# Fitting a nanobody to fluoroacetyl-CoA thioesterase

This site on fluoroacetyl-CoA thioesterase posed a mixed chemical problem. A strand offered backbone hydrogen bonds, while the neighboring helix placed an aromatic ring close to both an acid and a base. A binder had to accommodate all of these at once. Every structure and outcome described here was a computed view of the interface, and none was measured in a laboratory.

The target sequence: MKPTLKAGLTGTYRYKVPPSKTVPNVYPEAPDFQLMPRVLATGYLVALCEWAAIELMKPHLDWPREQSVGTHVNLSHTAATPPGLTIEIVVTVSEVQGRMVGFSIRASDGIDPITEGTHQRVVIDAERFNAKVAEKVAEAEGAG

The starting nanobody, 112 residues long: EVQLVESGGGLVQAGGSLRLSCVASGITLSGRSLAWYRQPPGNERDWVATIRNNMLGYADSVKGRFTVSRDNAKNTLYLQMNSLEPEDTATYYCWDEKDDIWGQGTLVTVSS

Numbering ran sequentially along each chain, without an antibody scheme. In the starting model, the binder's CDR2 loop paired with the target strand bearing Thr12, Arg14 and Lys16, and reached helix residues Trp51, Ala52 and Glu55. CDR3 met the target's Lys58 and Trp63, and the framework added contacts.

Each mutant was compared with the parent sequence, meaning the best design up to that point. Throughout, mutated residues belonged to the binder and their contact partners to the target.

## Arg52Ser

Arg52, in CDR2, packed on the target's Trp51 and formed a salt bridge with Glu55, but lay near the like-charged Lys58. The serine mutant was predicted to outperform the starting design and became the parent sequence.

Ser52 only grazed Trp51. The binder also lost hydrogen bonds from Asn54 to Lys16 and from Asp60 to Thr10, along with Met55's contact with Ala52. Relief from repulsion by Lys58 may have outweighed these losses.

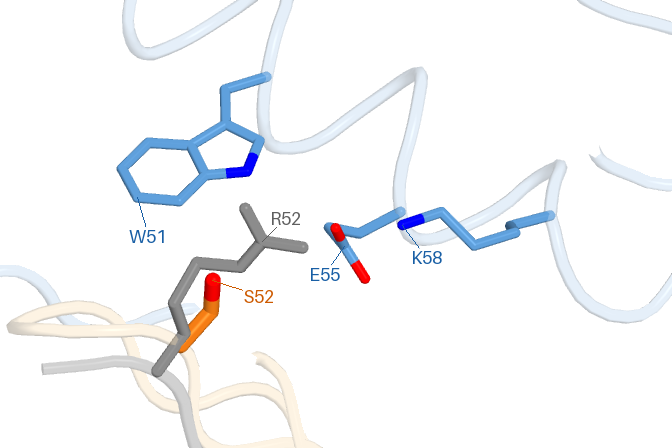
Arg52Ser beside target Trp51, Glu55 and Lys58, with the old side chain gray, the new one orange and target residues blue. Throughout, dashed lines are the polar contacts of just the one model drawn; the description keeps to bonds found in a majority of the models.

## Met55Trp

Met55, in CDR2, rested against the target's Tyr13 and Trp51. With tryptophan, predicted binding went down sharply.

The pose shifted, and Trp55 touched Gly11, Thr12, Tyr13, Ala52, Glu55, Leu56 and Val91 of the target. Binder Trp47 left Tyr13, and binder Asn54 left Tyr15. The rigid indole probably could not fit where flexible methionine had, so its broader contacts came at the expense of the original arrangement.

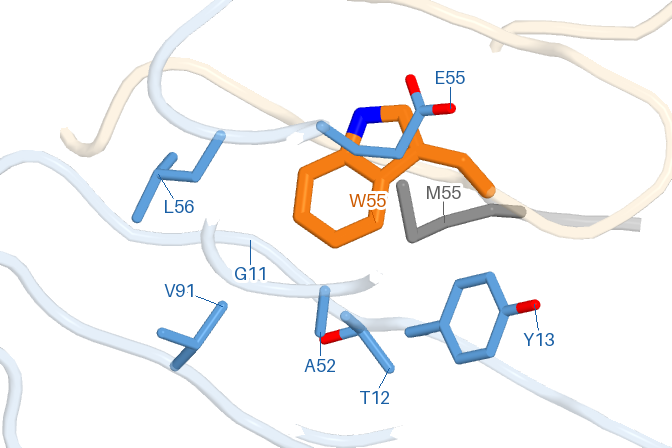
Met55Trp with target Gly11, Thr12, Tyr13, Ala52, Glu55, Leu56 and Val91, the old binder laid onto the new pose.

## Ser52Glu

Ser52 made only glancing contact with the target's Trp51. The complex with glutamate here was predicted to be looser than with the parent sequence.

Glu52 packed on Trp51 and formed a salt bridge with Lys58, but sat near Glu55. This mirrored arginine's difficulty: beside adjacent opposite charges, either sign apparently gained one partner while repelling the other.

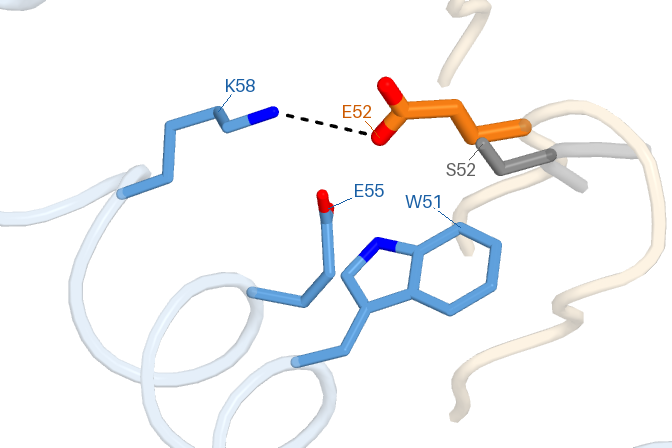
Ser52Glu with target Trp51, Glu55 and Lys58.

## Met55Gly

Glycine removed the methionine side chain that lay on the target's Tyr13 and Trp51. This mutant ranked far below the parent sequence in the prediction.

No reliable pose emerged. Taken with the tryptophan result, this suggested that the space needed filling by a nonpolar group of suitable size.

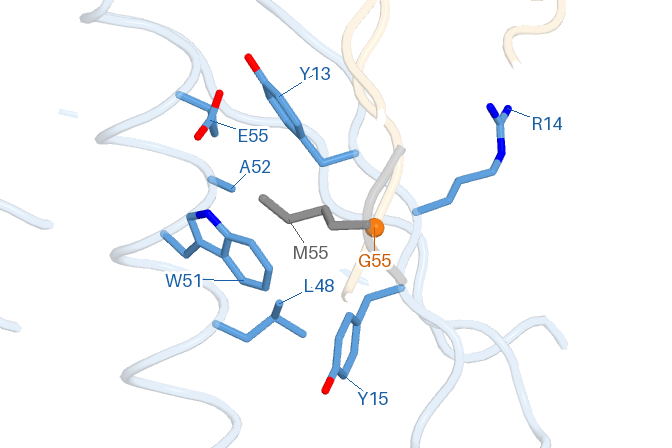
Met55Gly laid onto the earlier pose, near target Tyr13, Arg14, Tyr15, Leu48, Trp51, Ala52 and Glu55.

## Gly57Ile

Gly57, in CDR2, brushed the target's Thr12 and Tyr13. Isoleucine sent expected binding steeply down.

The binder could not be placed with confidence. Gly57 lay between residues that hydrogen-bonded to the target strand, where a branched side chain may have prevented close approach.

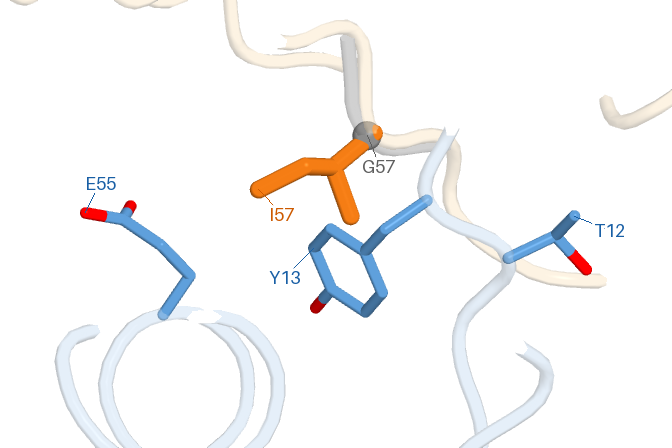
Gly57Ile laid onto the earlier pose, near target Thr12, Tyr13 and Glu55.

## Leu56Phe

Leu56, in CDR2, shared a backbone hydrogen bond with the target's Arg14. The phenylalanine complex was modelled as much looser than that of the parent sequence.

In a different pose, Phe56 packed on Thr12 and Arg14 and bonded to the backbone of Thr12 instead. The ring seemed to favor another alignment of the strands, showing how a side chain could alter a backbone contact.

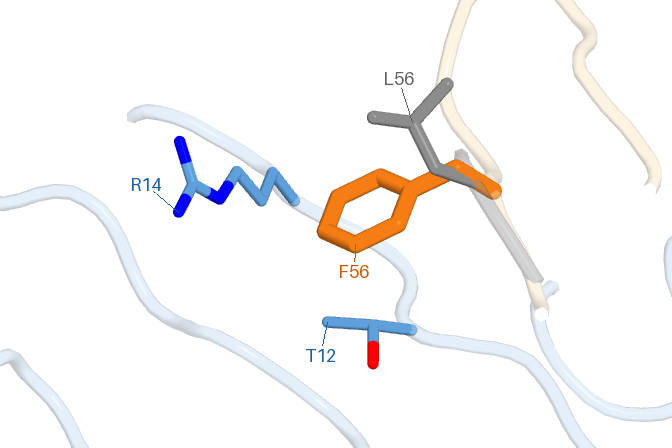
Leu56Phe with target Thr12 and Arg14, the old binder laid onto the new pose.

## Asn54Arg

Asn54, in CDR2, packed on the target's Tyr15. The arginine mutant was predicted to underperform the parent sequence by a wide margin.

Its placement was uncertain. A long cation may have suited this tight spot near the target's Lys16 poorly.

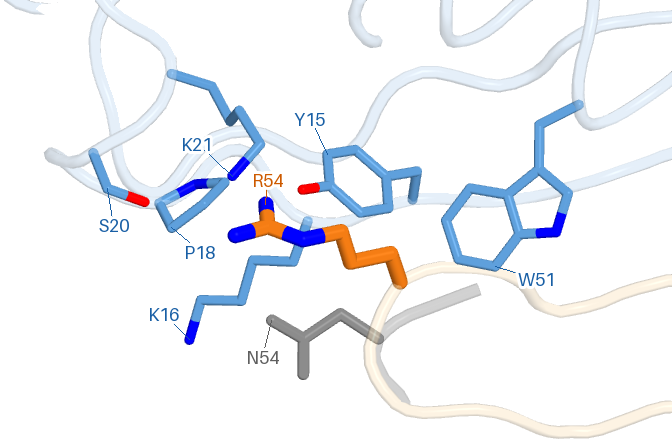
Asn54Arg laid onto the earlier pose, near target Tyr15, Lys16, Pro18, Ser20, Lys21 and Trp51.

## Gly57Pro

Proline replaced the glycine that skimmed the target's Thr12 and Tyr13. Computed binding fell heavily.

There was no dependable pose. Proline added bulk and restricted the backbone, either of which could have disturbed strand pairing.

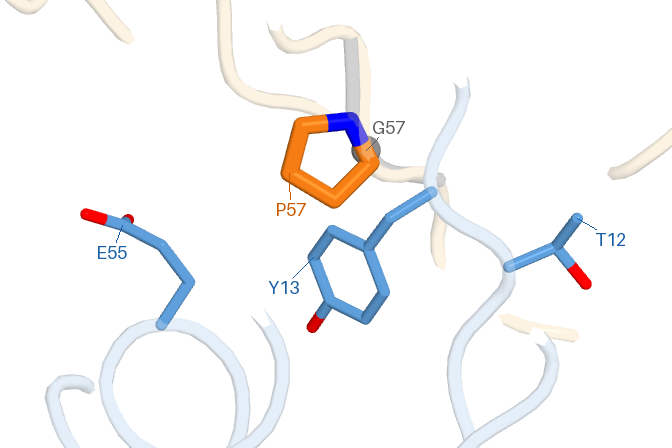
Gly57Pro laid onto the earlier pose, near target Thr12, Tyr13 and Glu55.

## Tyr58Ile

Tyr58, in CDR2, made a backbone hydrogen bond with the target's Thr12. With isoleucine, the predicted complex was far looser.

The binder took another pose, in which Ile58 lacked that bond and scarcely reached Thr10. Branching next to the backbone may have been awkward, although the contacts did not establish a cause.

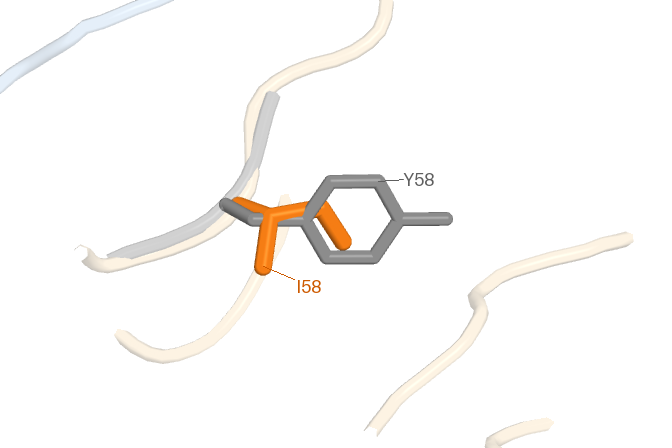
Tyr58Ile, with the old binder laid onto the new pose and no target residue close enough to draw.

## Ser52Ile

Ser52 left the target's Trp51 almost untouched. The isoleucine mutant outranked the parent sequence in the prediction and replaced it.

Ile52 packed on Trp51 and Glu55. The binder regained the bonds from Asn54 to Lys16 and from Asp60 to Thr10, plus Met55's contact with Ala52, though its Tyr37 left Pro59. Isoleucine probably supplied the packing that serine lacked without bringing a conflicting charge.

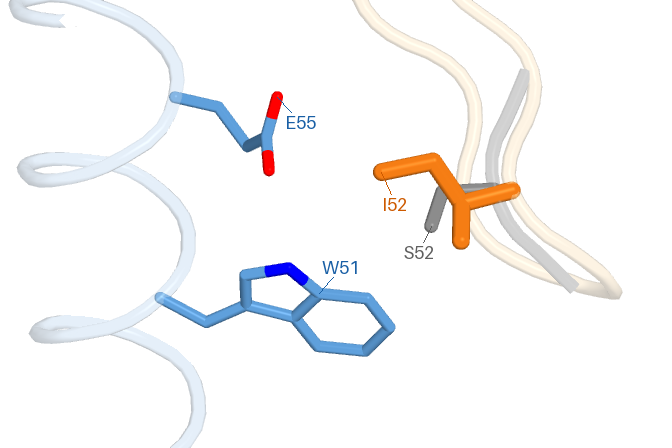
Ser52Ile with target Trp51 and Glu55.

## Glu97Leu

Glu97, in CDR3, packed on the target's Lys58, formed a salt bridge with it and hydrogen-bonded to Trp63. Leucine drove predicted binding far down.

No trustworthy pose resulted. A hydrocarbon side chain could make neither polar interaction, which likely cost the binder an anchor.

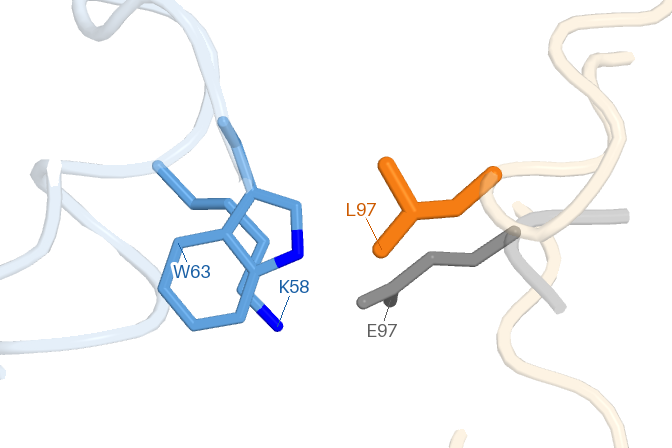
Glu97Leu with target Lys58 and Trp63.

## Asn54Trp

In the new parent sequence, Asn54 packed on the target's Tyr15 and hydrogen-bonded to the backbone of Lys16. The tryptophan complex was expected to be much looser.

Trp54 kept the Tyr15 contact but lost the bonds to Lys16. As with arginine, a large side chain seemed unable to replace a compact amide.

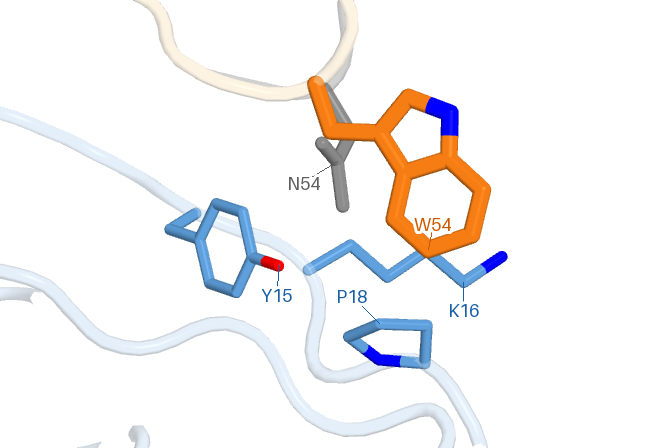
Asn54Trp with target Tyr15, Lys16 and Pro18.

## Gly57Thr

Threonine put a small polar group where Gly57 lightly touched the target's Thr12 and Tyr13. Its predicted standing was far below the parent sequence.

The pose was unresolved, suggesting that even a modest side chain crowded the strand.

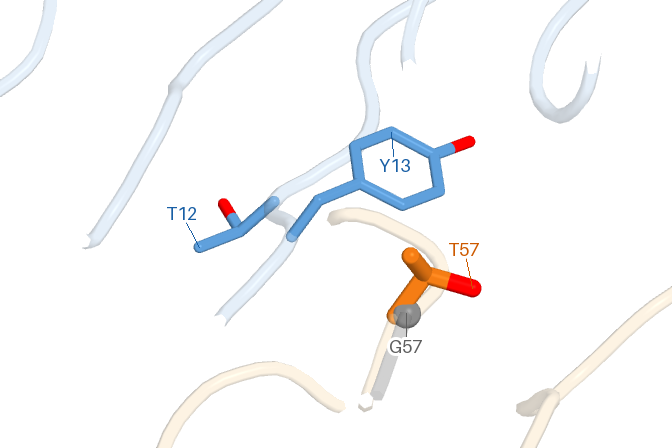
Gly57Thr laid onto the earlier pose, near target Thr12 and Tyr13.

## Glu97Trp

Tryptophan replaced the carboxylate that engaged the target's Lys58 and Trp63. Modelled binding dropped greatly.

No convincing arrangement appeared. Like leucine, the indole apparently could not make up for the missing charge and hydrogen-bond acceptor.

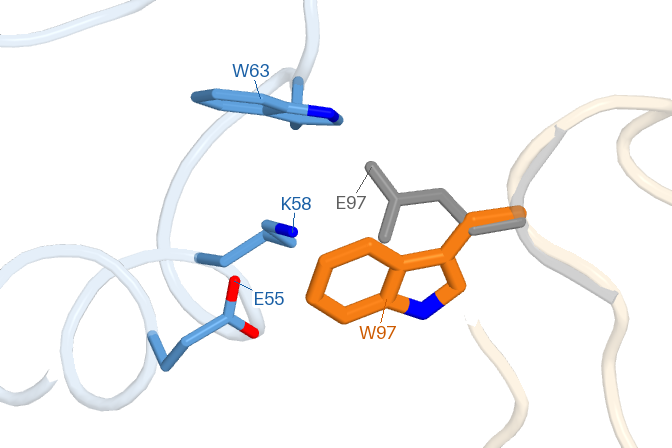
Glu97Trp laid onto the earlier pose, near target Glu55, Lys58 and Trp63.

## Gly57Arg

Arginine brought length and charge to Gly57's slight contact with the target's Thr12 and Tyr13. The complex was predicted to be far looser.

The binder had no well-defined position. Since uncharged replacements had fared similarly, bulk was a likelier cause than charge.

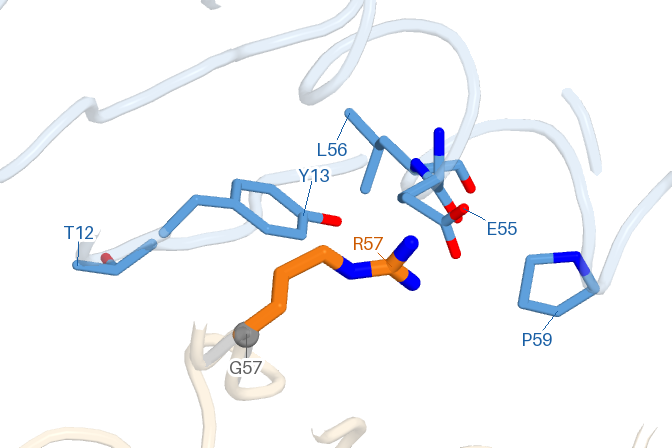
Gly57Arg laid onto the earlier pose, near target Thr12, Tyr13, Glu55, Leu56 and Pro59.

## Gly57Tyr

Tyrosine introduced a ring where Gly57 grazed the target's Thr12 and Tyr13. This mutant was computed to trail the parent sequence badly.

Again no credible pose emerged. Glycine's sparse contacts probably reflected a need for closeness, with no pocket to fill.

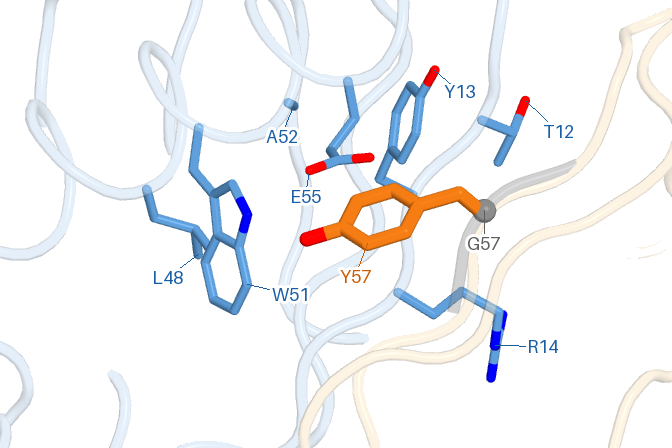
Gly57Tyr laid onto the earlier pose, near target Thr12, Tyr13, Arg14, Leu48, Trp51, Ala52 and Glu55.

## Tyr58Asn

Tyr58 met the target through its backbone bond to Thr12. With asparagine, predicted binding stayed about level, and the parent sequence was retained.

Asn58 preserved that bond and added a hydrogen bond to Arg14. The ring therefore seemed dispensable, provided the backbone pairing survived, as it had not with isoleucine.

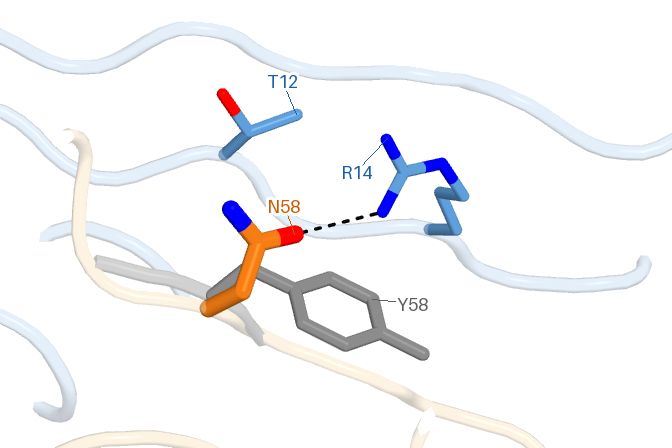
Tyr58Asn with target Thr12 and Arg14.

## Ile52Tyr

Ile52 packed on the target's Trp51 and Glu55. The tyrosine complex was predicted to be much looser.

Tyr52 touched Trp51 but not Glu55. Binder Tyr37 and Glu97 gained packing on Pro59 and Trp63, respectively, but Asn54 lost its backbone-to-backbone bond with Lys16. The ring was probably too large to leave the loop properly seated.

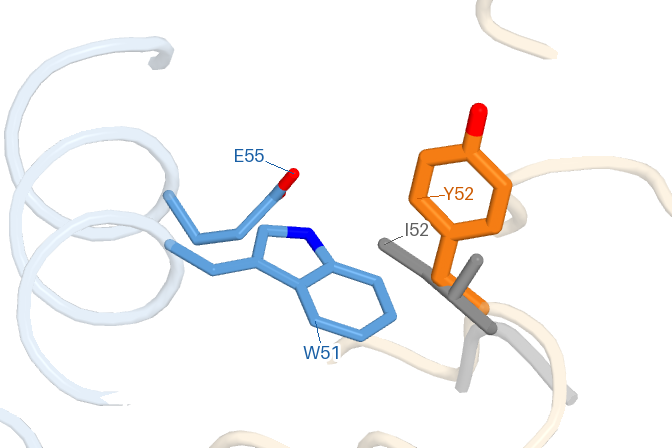
Ile52Tyr with target Trp51 and Glu55.

## The resulting design and its interface

The best design differed from the start only by Arg52Ile, reached through serine. It was predicted to bind far better than the starting nanobody, with moderate confidence in the modelled interface.

Its sequence: EVQLVESGGGLVQAGGSLRLSCVASGITLSGRSLAWYRQPPGNERDWVATIINNMLGYADSVKGRFTVSRDNAKNTLYLQMNSLEPEDTATYYCWDEKDDIWGQGTLVTVSS

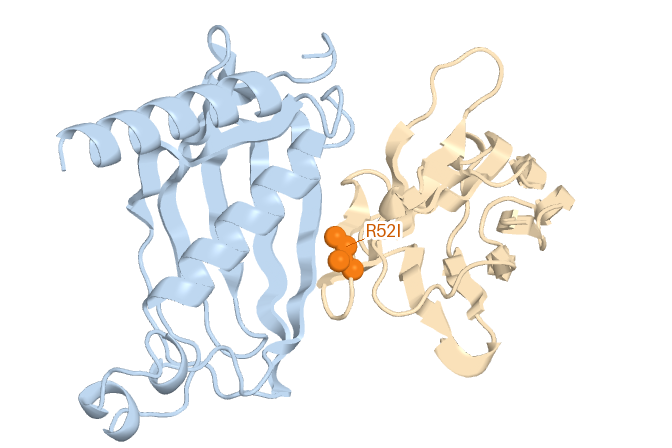
The whole final complex, with the target pale blue, the binder pale orange and the changed side chain as orange spheres.

The predictions favored a binder that kept its backbone paired with the target's Thr10, Thr12, Arg14 and Lys16. On the binder, this went with compact Asn54, Leu56, glycine at 57, and tyrosine or asparagine at 58. Framework Trp47, Asp60 and Lys63 contributed contacts but were never varied.

Against the target's Tyr13, Trp51 and Ala52, the predictions favored flexible, nonpolar methionine at binder position 55. Position 52 did best with a medium-sized, uncharged aliphatic group, and position 97 with an acid facing the target's Lys58 and Trp63. The changes to avoid were charge at 52, large rings at 52 or 54 through 57, arginine at 54, an emptied position 55, any tested side chain at 57, isoleucine at 58, and loss of the carboxylate at 97.